User: A tyrosine on one of the target's strands lies beneath a binder helix, at a site rich in aromatic side chains. The target is a DUF35 domain-containing protein from Actinomycetes, and the starting design is a 91-residue minibinder.

Target: MSEATEPLPGSAKPLPDVDDPLTAPFWAAARESRLVLPRCTHCSYLQWPPEPVCPECRHTGRAWHEFPARGRLWSFAVYHRALDPAFAADVPYAVGLIELDAGRKMYGTMVGDPDALRVGRRVRAVFDPVNEDVTFVRWEVDDPEPAT

Starting binder: MFEELKGLLGKPEEIRRFLLAEVERVAEKKGEELRREVAEALRALREMGVPLEAILAAVIELYRHSKDKAFLKEVLKEYDIEVELAEDEEQ

Modelled complex:
Amino acid sequence: MSEATEPLPGSAKPLPDVDDPLTAPFWAAARESRLVLPRCTHCSYLQWPPEPVCPECRHTGRAWHEFPARGRLWSFAVYHRALDPAFAADVPYAVGLIELDAGRKMYGTMVGDPDALRVGRRVRAVFDPVNEDVTFVRWEVDDPEPAT
Amino acid sequence: MFEELKGLLGKPEEIRRFLLAEVERVAEKKGEELRREVAEALRALREMGVPLEAILAAVIELYRHSKDKAFLKEVLKEYDIEVELAEDEEQ
């Protein structure tokens, strides 16, 4: 009530620096509807988003590989905000933590009906070009519906 | 209170990294102390214009690591936030 007089921020999603060498291959692949992620060249640890130094072995070398843009919804949060027209296209707004078929987890915005979100459901990437330089990787539920 | 974030608002990966450090601290809290920390963090993040995607990702991380998950879930509902995660991580 009093503490929630304004909605949570952020109808505008900030644009990434697609030329940042730490993440540039991810963004380049996203423009081609491909999920490309880094592995440490020393220990093969898959990390997204990458750190400058591998968290498993502290080496700095990384190599980029394409992976199936599919996984399972491991966790999610939904902001239900009922009264804020500023988020009309994104409300309810949902973020998922996706366990990729490749074995690591990544965060992403969920699209589609938030009432379809359940832990364990299959999800696939949706590639969302917002301008000529930036395509976001978002996620949607991809399970077959149960038979009626 | 999150003055370091002002320099990071155009850098979503750096925002997330900074918020994860705060999550580690708050995850140790319980009860009323947890409520106060969550309320203060959400208010500050809102005032600085932190993107909702980053806030909800931090909420998920806080819930994953919280020592008082059931109460945290109720606190988050006060802010119109629902959170769920796999049961094997709740242990």
């Amino acid at each position: 009530m009093s503490e929630a007089t304004e909605p949570l921020p952020g109808s505008a999603k900030p644009l990434p620096d697609v030329d940042d060498p730490l993440t540039a291959p991810f963004w380049a692949a996203a423009r081609e509807s491909r999920l490309v992620l880094p592995r440490c060249t020393h220990c093969s640890y898959l990390q997204w988003p990458p750190e400058p130094v591998c968290p498993e072995c502290r080496h700095t070398g990384r190599a980029w590989h394409e992976f199936p843009a599919r996984g399972r919804l491991w966790s999610f949060a939904v902001y239900h905000r009922a009264l804020d027209p500023a988020f009309a296209a994104d409300v309810p707004y949902a973020v998922g933590l996706i366990e990729l078929d490749a074995g690591r987890k990544m965060y992403g915005t969920m699209v589609g009906d938030p009432d379809a979100l359940r832990v364990g459901r299959r999800v696939r990437a949706v590639f969302d070009p917002v301008n000529e330089d930036v395509t976001f990787v978002r996620w949607e539920v991809d399970d077959p519906e149960p038979a009626t | 209170m999150f003055e370091e974030l002002k320099g990071l608002l155009g850098k979503p990966e750096e925002i997330r990294r900074f918020l994860l450090a705060e999550v580690e601290r708050v995850a140790e809290k319980k009860g009323e102390e947890l409520r106060r920390e969550v309320a203060e963090a959400l208010r500050a993040l809102r005032e600085m214009g932190v993107p909702l995607e980053a806030i909800l990702a931090a909420v998920i991380e806080l819930y994953r690591h919280s020592k008082d998950k059931a109460f945290l879930k109720e606190v988050l509902k006060e802010y119109d936030i629902e959170v769920e995660l796999a049961e094997d991580e709740e242990q």

Reply: The structures and effects here are all computed, with no binding measurements behind them. Each variant is compared with the reference, the best binder so far.

User: Would Val50 to Ser with Leu56 to His make the binder better?

Reply: Probably not; the prediction is far worse. Loop position 50 has little contact either way. Leu56, in helix 4, lies against target Ala77, Tyr79, Tyr93 and Val95. Histidine leaves both tyrosines and the pose shifts, suggesting that this hydrophobic patch suits a polar ring poorly.

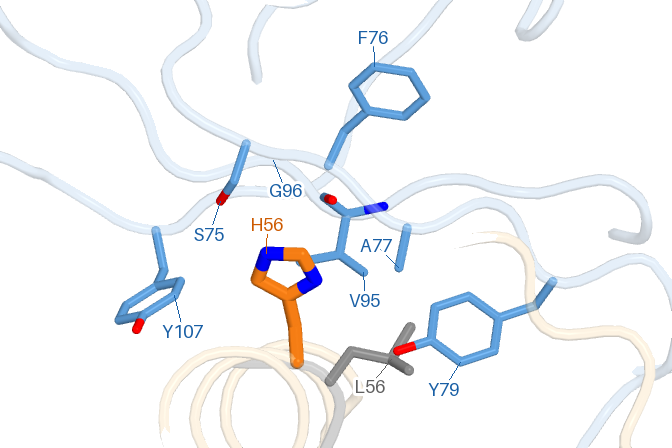
Leu56 to His near target Ala77, Tyr79 and Val95, with the old side chain gray, the new one orange and the target blue. These views use one predicted model apiece and draw its polar contacts as dashes; the description keeps to bonds found in a majority of the models.

User: Which way do Arg46 to Glu and Tyr79 to Leu shift affinity?

Reply: Upward, by prediction, making this the reference. The pose shifts, and position 46 in helix 3 trades target residues 6 to 9 for Phe87 and hydrogen bonds to target Tyr79 and the backbone of Leu83 and Asp84. Binder position 79 stays marginal, though its share is not isolated.

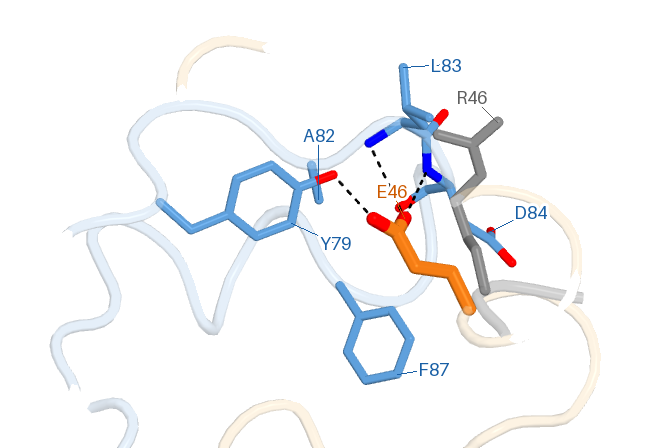
Arg46 to Glu near target Tyr79, Leu83, Asp84 and Phe87, with the old binder overlaid on the new pose.

User: Could Lys11 to Val, Ile15 to Asp and Leu85 to Ser boost binding?

Reply: Yes, a gain is predicted, and this becomes the reference. Position 11 stays out of contact. Asp15 in helix 2 gains a salt bridge to target Lys13, and Ser85 on the binder's strand hydrogen-bonds to target Ser75, which leucine only grazed. The pose also shifts, bringing binder Leu9 against target Thr23, so credit is hard to divide.

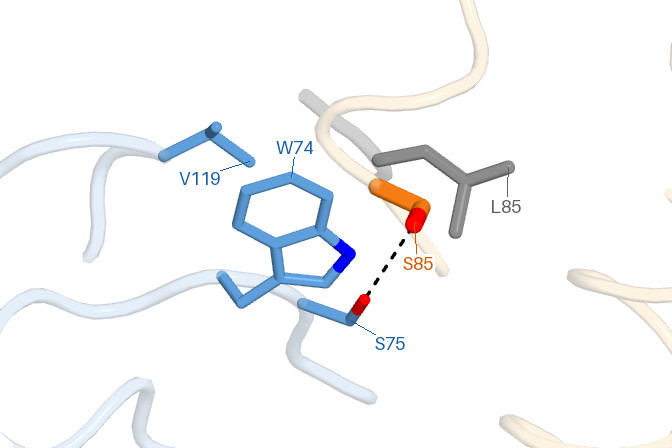
Leu85 to Ser beside target Trp74, Ser75 and Val119.

User: Would Gly10 to Gln, Ala86 to Glu and Glu87 to Arg improve it?

Reply: Probably not; the prediction looks unchanged, so the reference stays. Loop residue Gln10 reaches target Trp27, Phe136 and the Val137 backbone. Position 86 keeps its backbone bond to target Trp74, while position 87 loses its hydrogen bond there. Gains and losses may cancel.

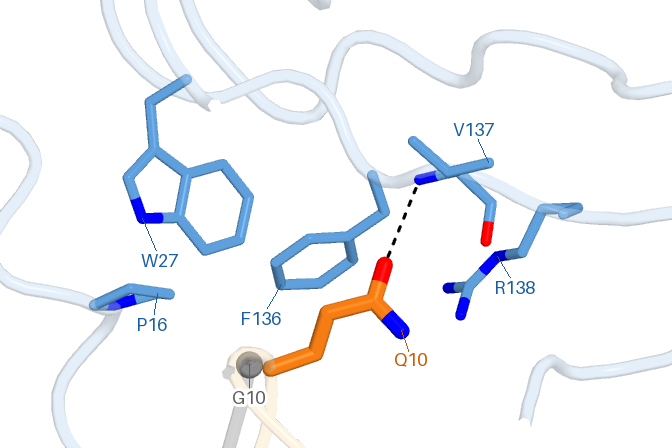
Gly10 to Gln near target Trp27, Phe136 and Val137.

User: How does affinity move with Gly7 to Trp and Ala57 to Leu?

Reply: Downward, in the prediction. Trp7 in helix 1 adds contact with target Thr23, Trp48 and Pro50, but binder Leu9 loses Thr23 and Phe26. Leu57 gives up alanine's backbone hydrogen bond to target Tyr107. The added bulk may disrupt an existing fit.

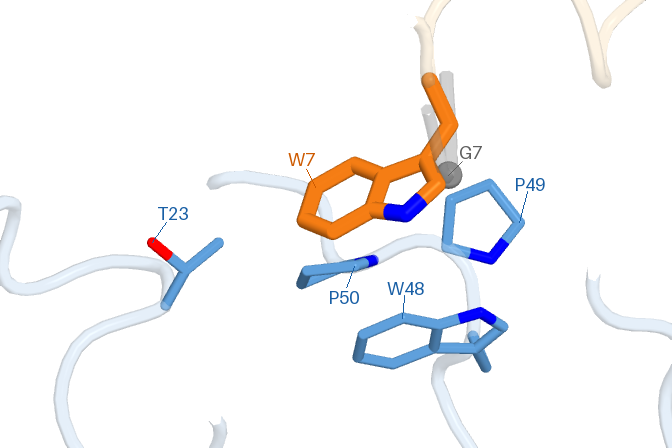
Gly7 to Trp beside target Thr23, Trp48 and Pro50.

User: Could Leu5 to Asp with Glu46 to Gln strengthen binding?

Reply: No, weaker binding is expected. Position 5 only skims target Tyr107 either way. Gln46 loses glutamate's hold on target Tyr79 and Phe87, which may matter, as may the new charge in helix 1.

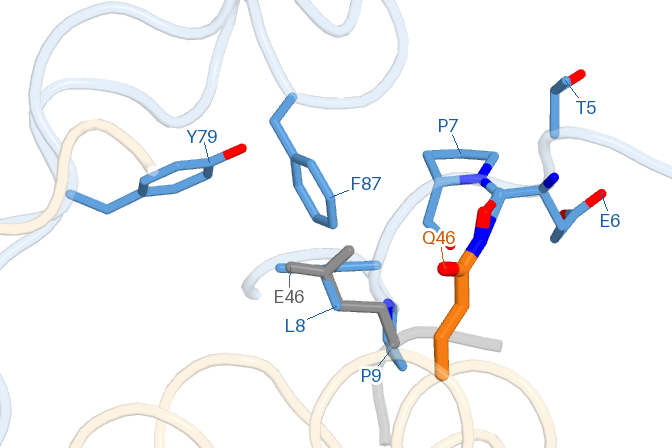
Glu46 to Gln with target Tyr79, Phe87 and residues 5 to 9.

User: Would Lys6 to Arg and Gly7 to His make a better binder?

Reply: Probably not; it is predicted to be about the same. Arg6 drops lysine's contact with target Pro49 and its salt bridge to Glu51. His7 now meets both residues, perhaps compensating.

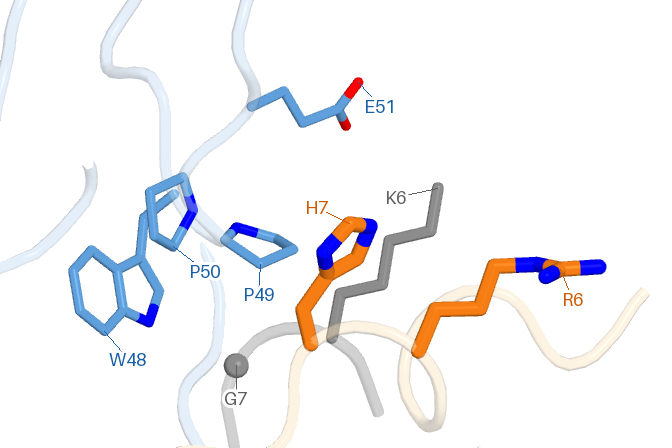
Lys6 to Arg and Gly7 to His near target Pro49 and Glu51.

User: Predict the shift in affinity from Met48 to Thr and Glu84 to Ile.

Reply: Neither direction; predicted affinity holds level. Position 48 loses a backbone bond to target Lys13, but binder Gly49 picks one up. Ile84 keeps the strand's backbone pairing with target Phe76 and adds contact with Val119, to no evident net benefit.

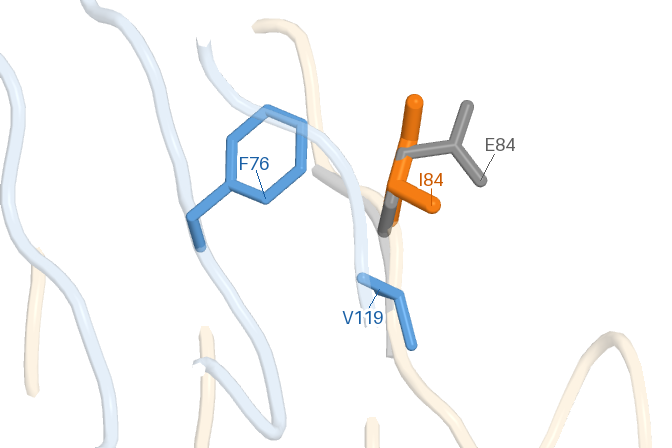
Glu84 to Ile beside target Phe76 and Val119.

User: Could Leu9 to Tyr and Leu52 to Tyr boost binding?

Reply: No, a reduction is predicted. Loop residue Leu9 nestles among target Thr23, Phe26, Trp27 and Trp48, and tyrosine retains only the tryptophans. In helix 4, Tyr52 keeps target Tyr79 but exchanges Tyr93 for Pro9. Leucine may simply fit these aromatic surfaces better.

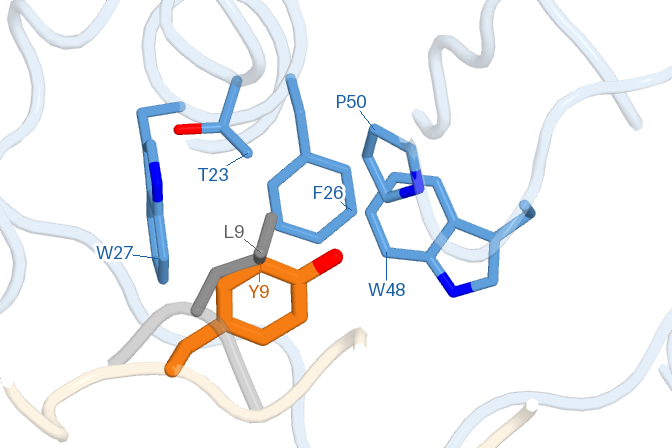
Leu9 to Tyr among target Thr23, Phe26, Trp27 and Trp48.

User: Would Glu53 to Leu with Ala57 to Phe be an improvement?

Reply: Probably not; the prediction looks worse. Glu53 hydrogen-bonds to target Thr109 and forms a salt bridge with Arg138, and leucine can do neither. Phe57 spreads across target Val95, Tyr107 and Gly108 but loses the backbone bond to Tyr107, and the pose shifts. Either loss could be responsible.

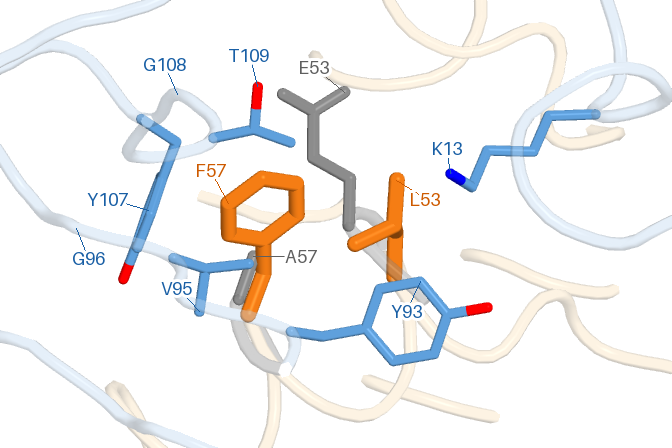
Glu53 to Leu and Ala57 to Phe near target Val95, Tyr107 and Thr109.

User: Where do Glu61 to Lys, Arg64 to Lys and Ala86 to Ile take affinity?

Reply: Downward, by prediction. In helix 4, Lys61 loses glutamate's hydrogen bond to target Tyr107, and Lys64 leaves target Leu97. Ile86 keeps target Trp74 and adds Val119, apparently too little to compensate.

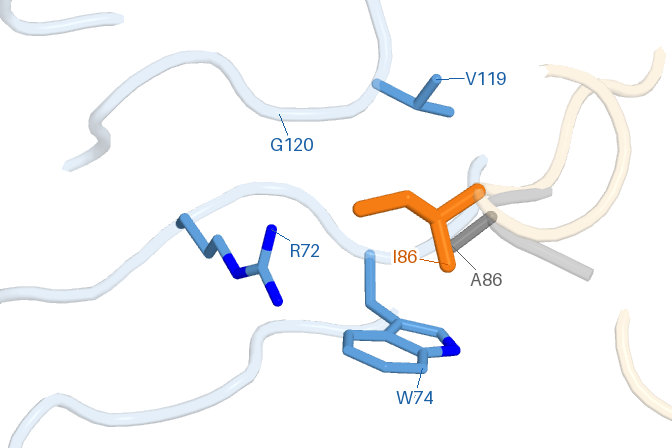
Ala86 to Ile beside target Trp74 and Val119.

User: Could Glu3 to Lys, Glu61 to Leu and Glu84 to Arg tighten binding?

Reply: No, binding is expected to weaken. Lys3 removes a like-charge pairing with target Glu51 but hardly engages it, and Arg84 keeps the pairing with target Phe76. Leu61 cannot hydrogen-bond to target Tyr107, a loss shared with the previous variant and a plausible cause.

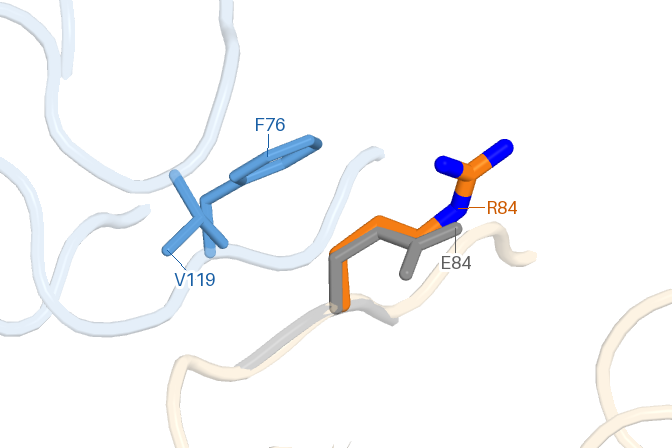
Glu84 to Arg beside target Phe76 and Val119.

User: Would Pro12 to Val and Glu46 to Ile make it better?

Reply: Probably not; the prediction looks unchanged. Val12 keeps target Pro14 but leaves Lys13. Ile46 gives up the hydrogen bond to target Tyr79 yet rests against Asp84 and Phe87. Since glutamine lost Phe87, staying in contact there may matter more than charge.

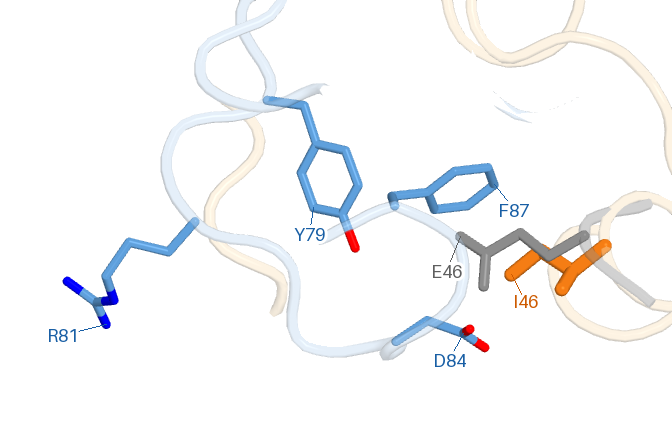
Glu46 to Ile near target Tyr79, Asp84 and Phe87.

User: Which way does affinity go with Leu5 to Met, Leu9 to Arg and Asp80 to Arg?

Reply: Downward, in the prediction. Position 5 stays peripheral, and Arg80 retains the backbone bond to target His80. Arg9 keeps only Trp27 of leucine's target partners, suggesting that a long, charged side chain suits this hydrophobic pocket poorly.

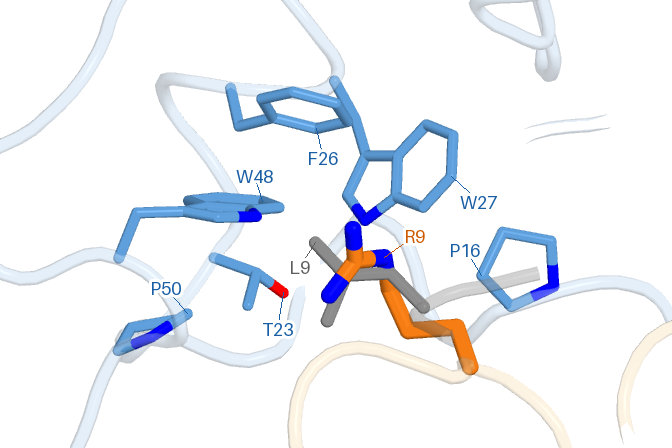
Leu9 to Arg among target Thr23, Phe26, Trp27 and Trp48.

User: Could Val83 to Trp with Ser85 to Gln boost binding?

Reply: No, it is predicted to reduce it. Trp83 loses valine's close fit against target Ala77. Gln85 touches target Trp74 and Ser75 without serine's hydrogen bond, and binder Glu87 lets go of Trp74. This face of the strand may have little spare room.

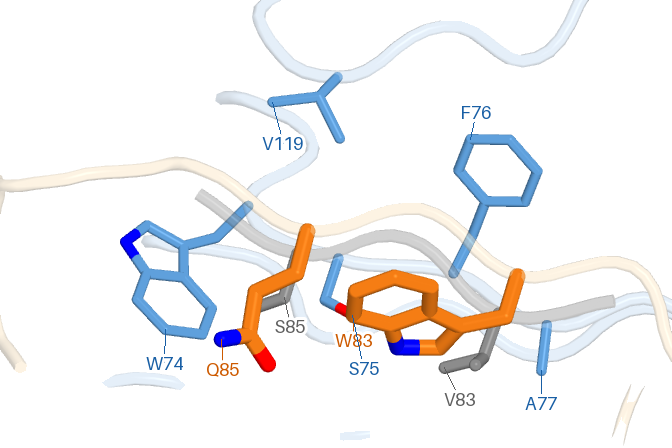
Val83 to Trp and Ser85 to Gln along target Trp74 to Ala77.

User: Would Pro12 to Arg and Ala57 to Trp help?

Reply: Probably not; the prediction is worse. Arg12 loses target Lys13 and Pro14, and binder Asp15 loses its salt bridge. Trp57 still touches target Tyr107 but, like leucine and phenylalanine, lacks the backbone bond. That hints at a preference for a small residue, though position 57 never changes alone.

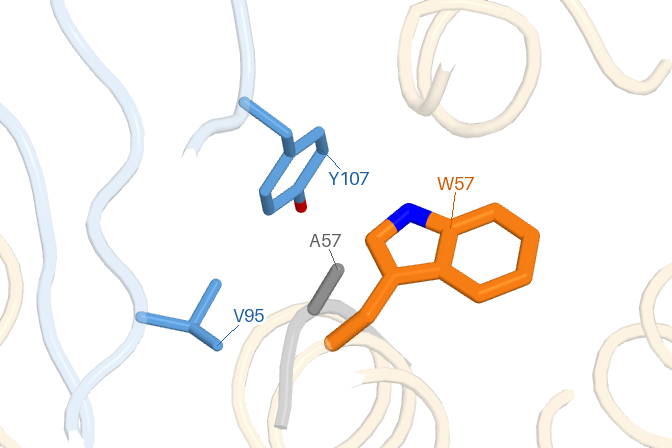
Ala57 to Trp beside target Val95 and Tyr107.

User: Which design is best overall, and what does this target want?

Reply: The best carries Lys11 to Val, Ile15 to Asp, Arg46 to Glu, Tyr79 to Leu and Leu85 to Ser. It is predicted to be far better than the start, with a confidently modelled interface.

Final binder: MFEELKGLLGVPEEDRRFLLAEVERVAEKKGEELRREVAEALRALEEMGVPLEAILAAVIELYRHSKDKAFLKEVLKELDIEVESAEDEEQ

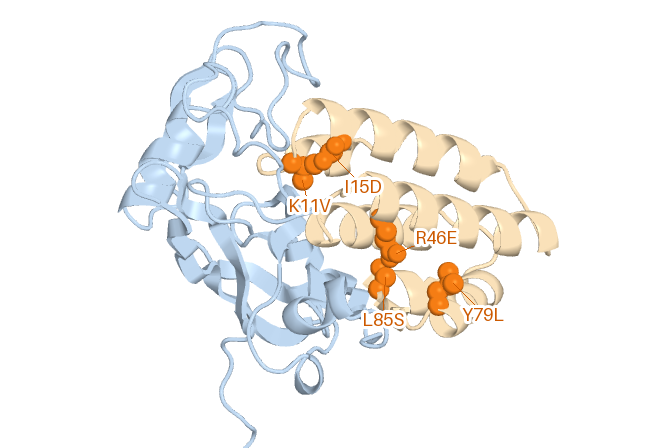
The final complex, with the target pale blue, the binder pale orange and side chains that differ from the start as orange spheres.

Because substitutions come in groups, individual preferences are inferences. The predictions favor aliphatic binder residues at 52, 56 and 60 over the target's Ala77, Tyr79, Tyr93 and Val95, and leucine at 9 in the pocket around Trp27. Around that core they favor Ala57 and Glu61 at target Tyr107, Glu53 at Thr109 and Arg138, Asp15 near Lys13, and glutamate or isoleucine at 46 against Phe87.

Binder residues 80 to 86 pair their backbone with target Trp74 to His80, with compact Val83 and Ser85 favored. The predictions argue against bulk at 57 and 83, histidine at 56, tyrosine or arginine at 9, and giving up the hydrogen bonds of Glu53 and Glu61.